# Substitutions in a minibinder against a Deinococci nucleotidyltransferase domain

The target is a nucleotidyltransferase domain-containing protein from Deinococci.

Target sequence: MFNLERASEQAREHRVKRLELFGSAARGTPNPGDYDFLVEFEPLPPLEHGRMYLGLLDALEKLCDAKVDLLERTAIQNPYFLSAIEADRKVLYAA

Starting binder sequence: SRDEFRELFAEFIDAMENADEDDLEEALELARRAIRELEKEAEEVEEEEPEGEEAERRRLRRRYRILIMIQILKKMLEAYEERMKEKEEEA

This is the structural model for those sequences.
Amino acid sequence: MFNLERASEQAREHRVKRLELFGSAARGTPNPGDYDFLVEFEPLPPLEHGRMYLGLLDALEKLCDAKVDLLERTAIQNPYFLSAIEADRKVLYAA
Amino acid sequence: SRDEFRELFAEFIDAMENADEDDLEEALELARRAIRELEKEAEEVEEEEPEGEEAERRRLRRRYRILIMIQILKKMLEAYEERMKEKEEEA
Repeated sequence: MFNLERASEQAREHRVKRLELFGSAARGTPNPGDYDFLVEFEPLPPLEHGRMYLGLLDALEKLCDAKVDLLERTAIQNPYFLSAIEADRKVLYAA
Repeated sequence: SRDEFRELFAEFIDAMENADEDDLEEALELARRAIRELEKEAEEVEEEEPEGEEAERRRLRRRYRILIMIQILKKMLEAYEERMKEKEEEA
């Protein structure tokens, strides 16, 4: 498992407004195959947004030493998906 | 692959920041190709028939991952197009 303090540092360095963990890792599954994060960035210009997204993804994969799914809250419109992860969501960072 | 996506995005950002039109045009062509491949992958994920709620959630996670990458690439193309329009409007 990863260090929460280091995840928060990465969130601050990448202009993140809110970062959450969800899925099996958030439920405490041992040796999860994937780590699932939900992110919301500050309002950013398009190129800066892409730079921050990919930089954060890389940093989280290094921190977790595992495959990471980094999803953006604002891109998710499916209410079934949002409802299904609600109980698992664990806030790691909020600006 | 995700490594290829990261390399393409890094090259595009570098070309945009350095205003190198030759490198930028090449990166845009690769970006358009990557978008087509990702859209095909997203359609394949959509056509899957998972069994159970857990498998459906994994399918949706994969789909959203792909859609975000497509969104990032399309924003790169939009930024380039806006830059080119600004050059034309200065005439």

All structures and binding outcomes here are predictions, and none has been measured.

## Ala79Gln

Predicted affinity after Ala79Gln is about level with the parent sequence, here the starting binder. In helix 3, alanine touches target Leu47, whereas glutamine hydrogen-bonds to its backbone and reaches Pro46. Binder Lys75 loses its hydrogen bond to target His49, perhaps cancelling the gain, and Ala79 stays.

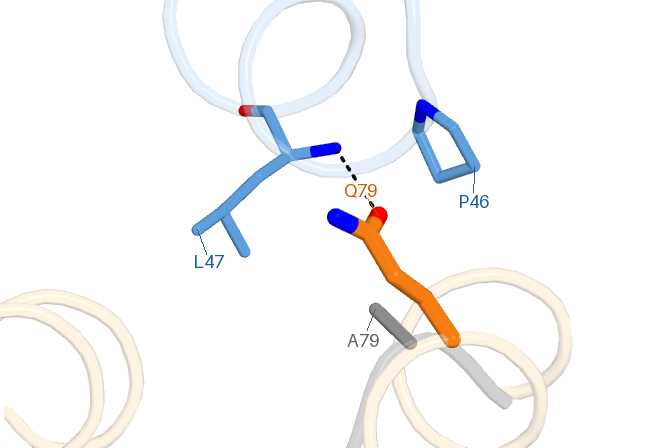
Ala79Gln beside target Pro46 and Leu47, with the old side chain gray, the new one orange and target residues blue. Here and below, any dashes link polar atoms that lie close in one sampled model; some don't hold up in repeat predictions, and the text doesn't count them.

## Arg6Leu + Leu60Pro + Lys75Tyr

This step introduces Arg6Leu + Leu60Pro + Lys75Tyr. The predicted grip loosens greatly, and the set is dropped. No reliable bound arrangement emerges. The original side chains engage target Glu61, Tyr80/Phe81 and Pro46/His49, respectively. Proline within helix 3 is an obvious suspect, though untested alone.

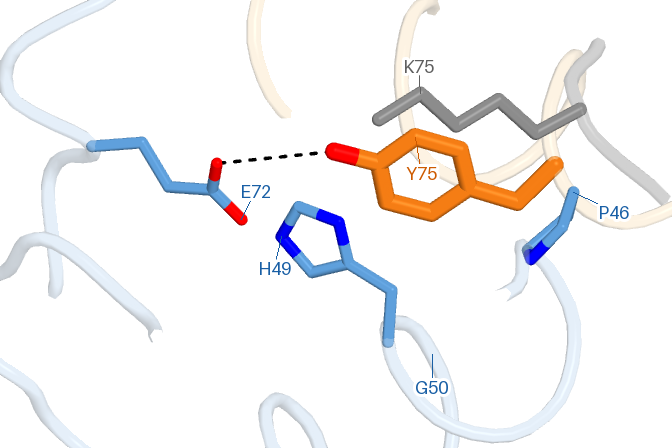
Lys75Tyr near target Pro46, His49, Gly50 and Glu72.

## Arg6His + Glu17Asp + Glu54Asp

The Arg6His + Glu17Asp + Glu54Asp variant shows essentially unchanged predicted binding and is not kept. In helix 1, His6 trades a salt bridge to target Glu61 for contact with Leu54, Leu57 and Asp58. Binder Asp17 preserves the bridge to target Arg51, while binder position 54 has no steady partner either way.

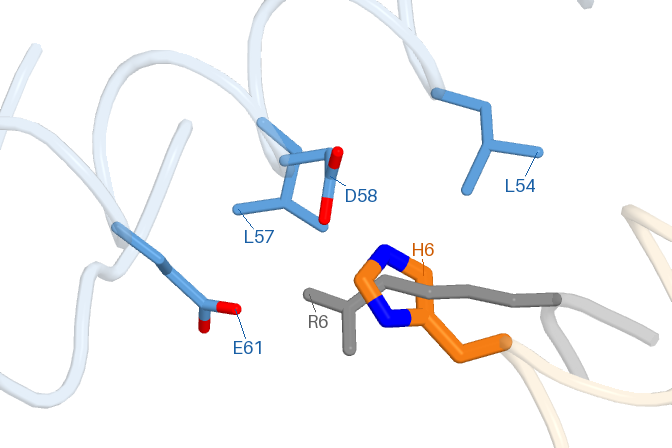
Arg6His near target Leu54, Leu57, Asp58 and Glu61.

## Glu53Ile + Tyr64Glu + Ile68Lys

Glu53Ile + Tyr64Glu + Ile68Lys appears to impair predicted binding severely and is discarded. The complex cannot be placed with confidence. Binder Glu53 only grazes the target, but Tyr64 and Ile68 cover a largely nonpolar patch including target Tyr53, Leu71, Ile76 and Phe81. Burying charges there is probably costly.

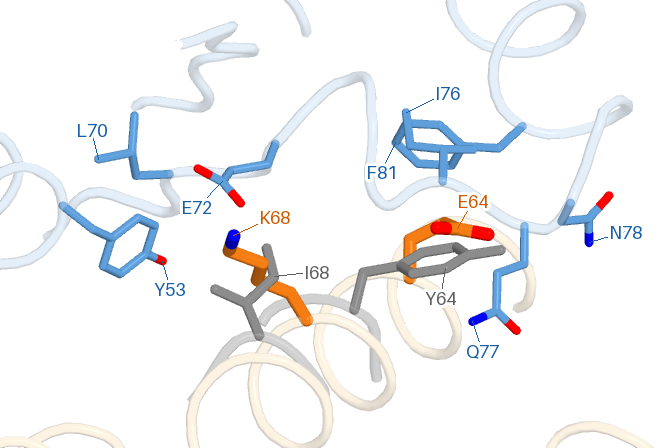
Tyr64Glu and Ile68Lys near target Tyr53, Glu72, Ile76 and Phe81.

## Ile72Leu

The modelled interface after Ile72Leu is plausibly as stable as before. Both isomers lie against target Tyr53, so branching seems to matter little at this helix 3 position. Ile72 remains.

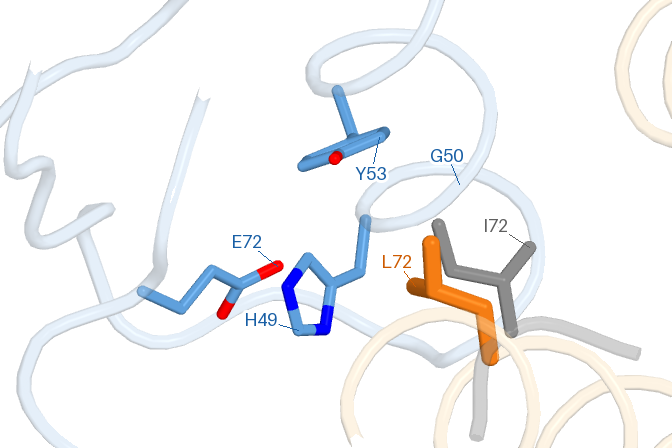
Ile72Leu near target His49, Gly50, Tyr53 and Glu72.

## Glu53Ala + Glu56Phe + Tyr64Asn

Predicted affinity after Glu53Ala + Glu56Phe + Tyr64Asn falls below that of the parent sequence, which stands. Ala53 has no steady contact, and Phe56 meets target Tyr80 as glutamate does. Asn64 keeps only target Leu71, giving up tyrosine's wider packing and its hydrogen bond to the Asn78 backbone. A polar amide may suit this greasy patch poorly.

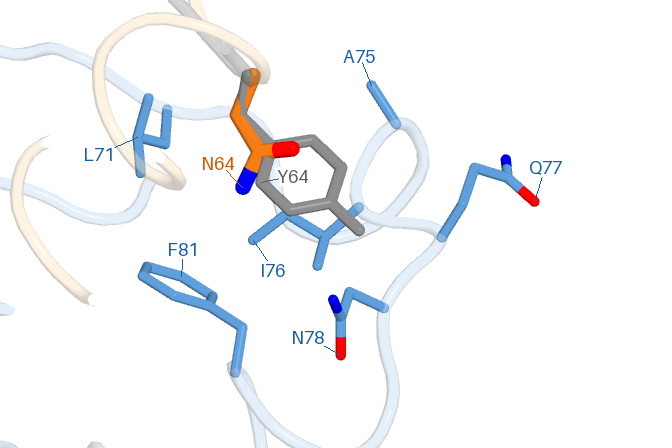
Tyr64Asn near target Leu71, Ile76, Asn78 and Phe81.

## Phe9Met + Tyr64Ala

The binder next takes Phe9Met + Tyr64Ala. Its predicted grip tightens, and this becomes the parent sequence. Met9 retains target Gly50 and Leu54 but releases Arg51. Ala64, like asparagine, touches only target Leu71, so tyrosine's broad footprint is dispensable here.

Removing two rings may let the helices settle differently: binder Phe5 now reaches target Tyr53, and binder Arg61 adds a salt bridge to target Asp69. Neither substitution can be credited separately.

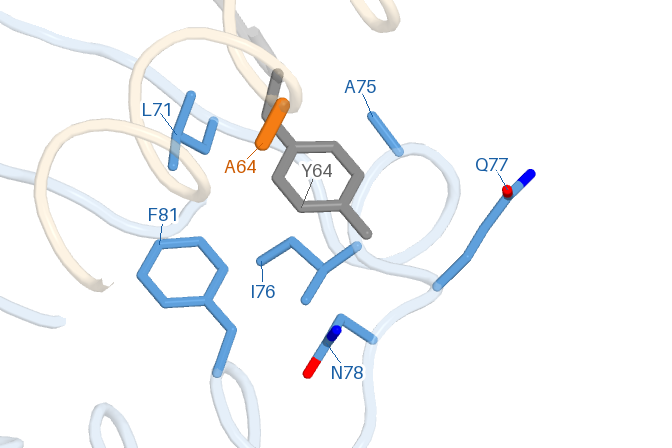
Tyr64Ala near target Leu71, Ala75, Ile76 and Phe81.

## Glu54Asn + Arg61Phe

The Glu54Asn + Arg61Phe variant shows reduced predicted binding and is set aside. Binder position 54 loses only a glancing contact with target Arg27. Phe61 nestles against target Phe22, Phe81 and Ile85 but forfeits arginine's salt bridges to Asp36 and Asp69. Leaving those carboxylates without a polar partner likely outweighs the packing.

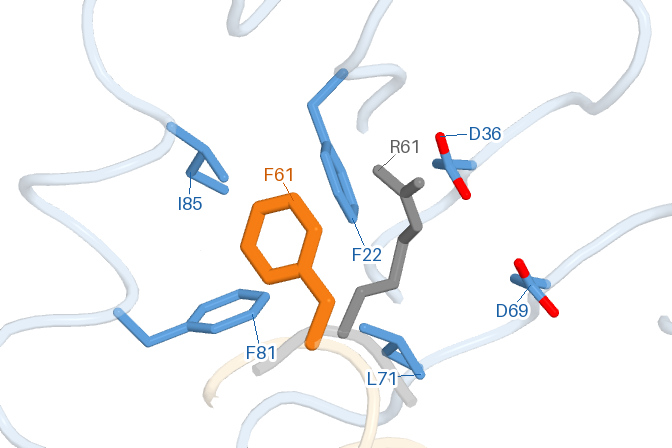
Arg61Phe among target Phe22, Asp36, Asp69, Phe81 and Ile85.

## Arg6Tyr + Glu17Gly

Arg6Tyr + Glu17Gly appears to weaken predicted binding sharply and is rejected. Tyr6 still lies along target Leu54 and Leu57, but arginine's bridges to Asp58 and Glu61 disappear. Gly17 loses the bridge to target Arg51 and may destabilize helix 1. The earlier tolerance of His6 with Asp17 points toward position 17, without proving it.

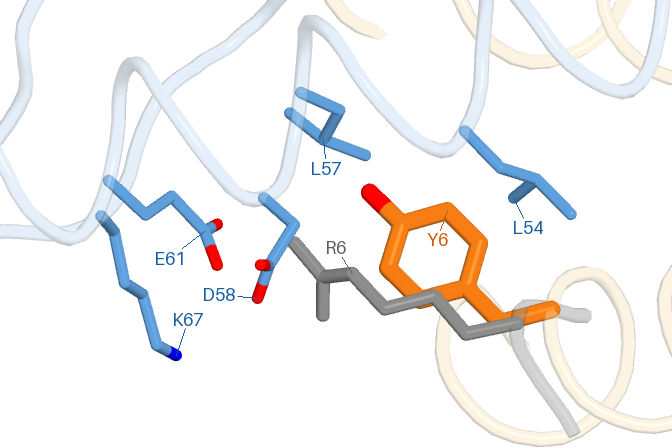
Arg6Tyr near target Leu54, Leu57, Asp58 and Glu61.

## Leu60Met

The modelled interface after Leu60Met is plausibly less stable, so leucine stays. In helix 3, leucine touches target Asn78 and Phe81, while methionine holds only Phe81. In this background, the flexible chain seems to fit less snugly.

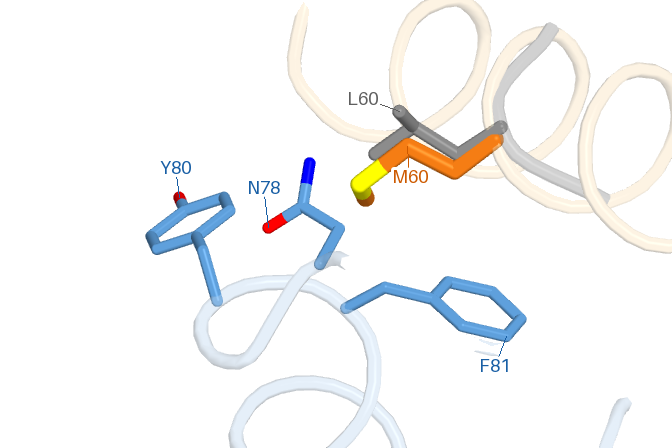
Leu60Met near target Asn78, Tyr80 and Phe81.

## Ala64Asp

Predicted affinity after Ala64Asp stands far below that of the parent sequence, and alanine is retained. Aspartate loses target Leu71 and merely brushes Ile76, Asn78 and Phe81. It probably pays to shed water without finding a countercharge, consistent with the earlier Glu64 and Asn64 variants.

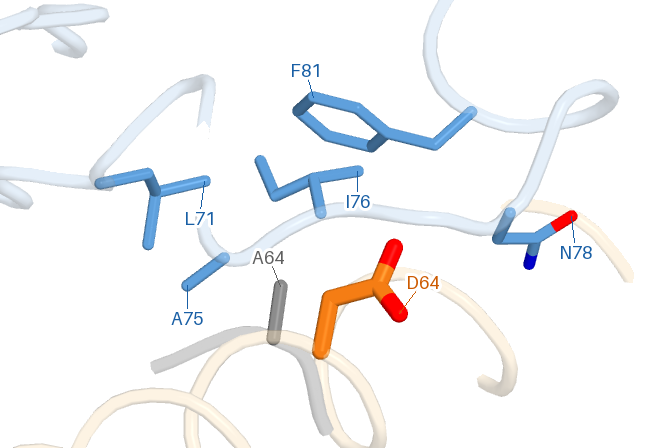
Ala64Asp near target Leu71, Ile76, Asn78 and Phe81.

## Leu60Val

This step makes the substitution Leu60Val. The predicted grip loosens, and the parent sequence is unchanged. Valine keeps target Phe81 but no longer reaches Asn78, and binder Ala64 slips off target Leu71. Shorter reach and weaker helix propensity could both contribute.

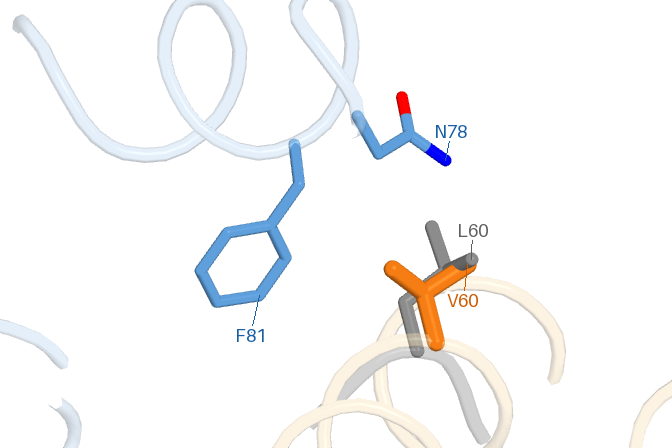
Leu60Val beside target Asn78 and Phe81.

## Leu60Met + Ile68Thr + Glu82Gln

The Leu60Met + Ile68Thr + Glu82Gln variant shows improved predicted binding and becomes the parent sequence. Thr68 preserves isoleucine's contacts with target Tyr53 and Glu72, exchanges Ala75 for Leu71, and hydrogen-bonds to the Glu72 backbone. Gln82 reaches target Pro46, where glutamate has no steady contact, and Met60 now spans target Tyr80 and Phe81.

Since Leu60Met alone is unfavorable, the gain presumably depends on one or both companions. Threonine's hydrogen bond is an attractive explanation, but this step does not isolate it.

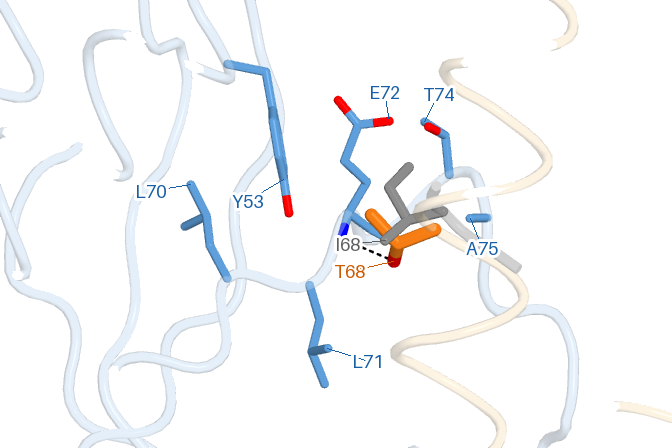
Ile68Thr near target Tyr53, Leu71, Glu72 and Ala75.

## Arg2Lys + Ile13Thr + Arg61Glu

Arg2Lys + Ile13Thr + Arg61Glu appears to impair predicted binding and is not adopted. Lys2 bridges to target Glu61 instead of Asp69, and Thr13 keeps target Leu47 but loses Arg51. The binder's Glu61 replaces a salt bridge with a negative charge close to target Asp36 and Asp69, making repulsion a likely contributor.

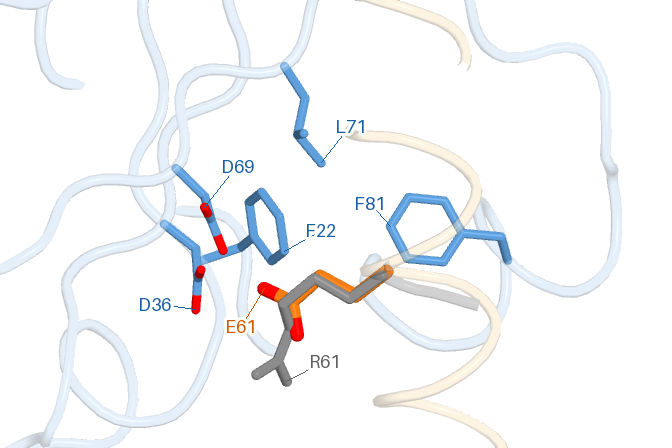
Arg61Glu near target Phe22, Asp36, Asp69 and Phe81.

## Ile72Ala + Glu78Lys

The modelled interface after Ile72Ala + Glu78Lys is plausibly about as stable, and neither is carried forward. Ala72 gives up target Tyr53 and Glu72, while Lys78 touches target Pro46 just as glutamate does. Binder Lys75 regains its hydrogen bond to target His49, which may offset the lost packing.

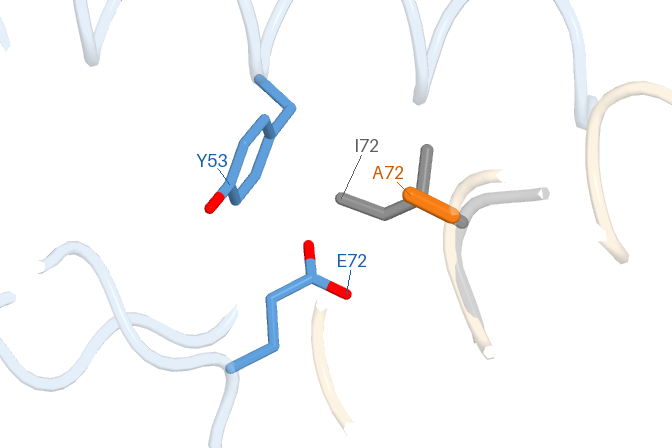
Ile72Ala beside target Tyr53 and Glu72.

## Ile13Gln + Arg65His

Predicted affinity after Ile13Gln + Arg65His drops below that of the parent sequence, which is kept. Gln13 meets the same target residues as isoleucine, Leu47 and Arg51, but with a more polar surface. His65 touches target Leu71 and surrenders arginine's salt bridge to Asp69. Either change could explain the decline.

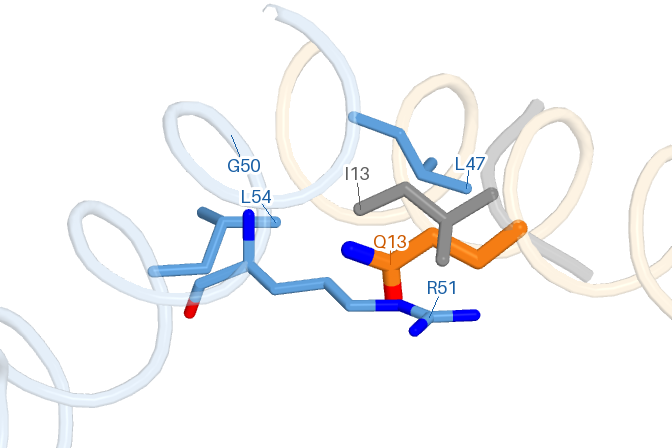
Ile13Gln near target Leu47, Gly50, Arg51 and Leu54.

## Ala10Lys

The binder now receives Ala10Lys. Its predicted grip is much as it was, and alanine stays. Lysine turns a marginal helix 1 contact with target Leu54 into real packing, apparently too peripheral to matter.

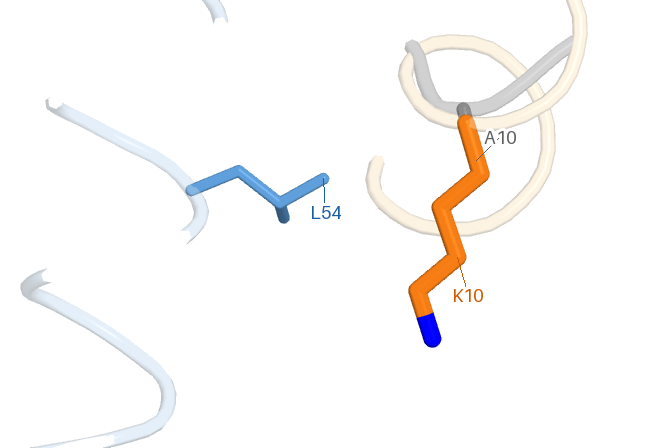
Ala10Lys beside target Leu54.

## Ile13Thr + Lys75Val

The Ile13Thr + Lys75Val variant shows reduced predicted binding and is dropped. Thr13 still touches target Leu47 and Arg51, and Val75 still touches target Pro46 and His49, so the contacts do not explain the loss. Every polar replacement of Ile13 accompanies a decline, though always alongside other substitutions.

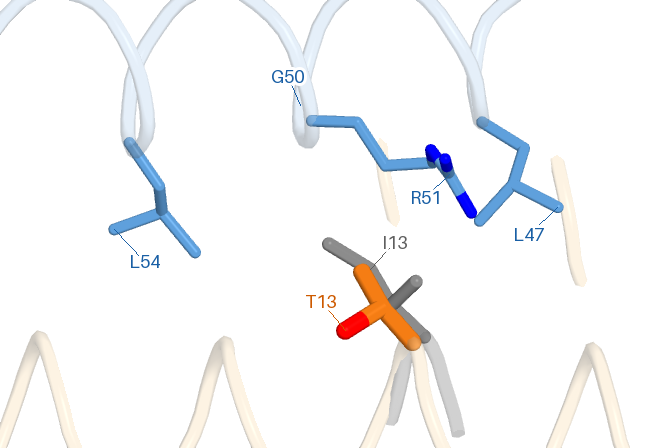
Ile13Thr near target Leu47, Gly50, Arg51 and Leu54.

## Arg61Gln

Arg61Gln appears to improve predicted binding and is adopted. In the parent sequence, arginine bridges only to target Asp36. Glutamine hydrogen-bonds to both Asp36 and Asp69 while resting against Phe22 and Phe81. This mixed pocket seems to reward a hydrogen-bond donor that also fits the rings. Phenylalanine and glutamate reach those rings too, but cannot donate.

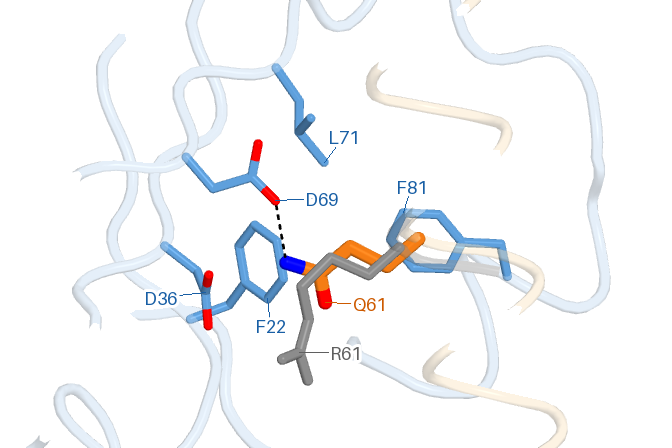
Arg61Gln among target Phe22, Asp36, Asp69 and Phe81.

## The resulting design and what the target favors

The best design carries Phe9Met + Leu60Met + Arg61Gln + Tyr64Ala + Ile68Thr + Glu82Gln. It is predicted to bind far better than the starting binder, with a confidently modelled interface.

Final binder sequence: SRDEFRELMAEFIDAMENADEDDLEEALELARRAIRELEKEAEEVEEEEPEGEEAERRRMQRRARILTMIQILKKMLEAYEQRMKEKEEEA

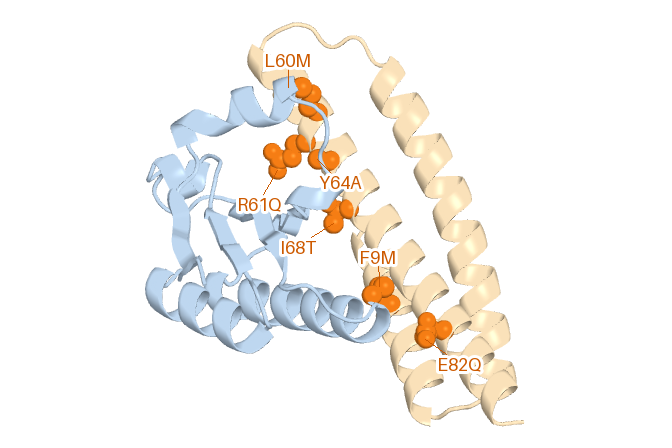
The final complex, with the target pale blue, the binder pale orange and side chains that differ from the start as orange spheres.

Along binder helix 3, the predictions favor a neutral hydrogen-bond donor at 61, facing target Asp36 and Asp69, and a small nonpolar residue at 64, against target Leu71 and Ile76. Threonine at 68 can both pack and hydrogen-bond to the target backbone. Position 60 suits a sizeable aliphatic chain against target Phe81, with leucine or methionine preferred according to context. Arg65 supplies a countercharge to target Asp69.

Along helix 1, the predictions favor hydrophobic Met9 and Ile13 over target Leu54 and Leu47, an acid at 17 for target Arg51, and Arg2 and Arg6 toward the target's acidic residues. This evidence is looser, coming from combined substitutions. Binder positions 10, 72, 78 and 79 tolerate the changes tried.

The predictions argue against a buried acid at 64, an acid or a purely nonpolar ring at 61, and probably polar residues at 13 and proline or glycine within the contacting helices. They reward matching the local chemistry more consistently than adding contacts.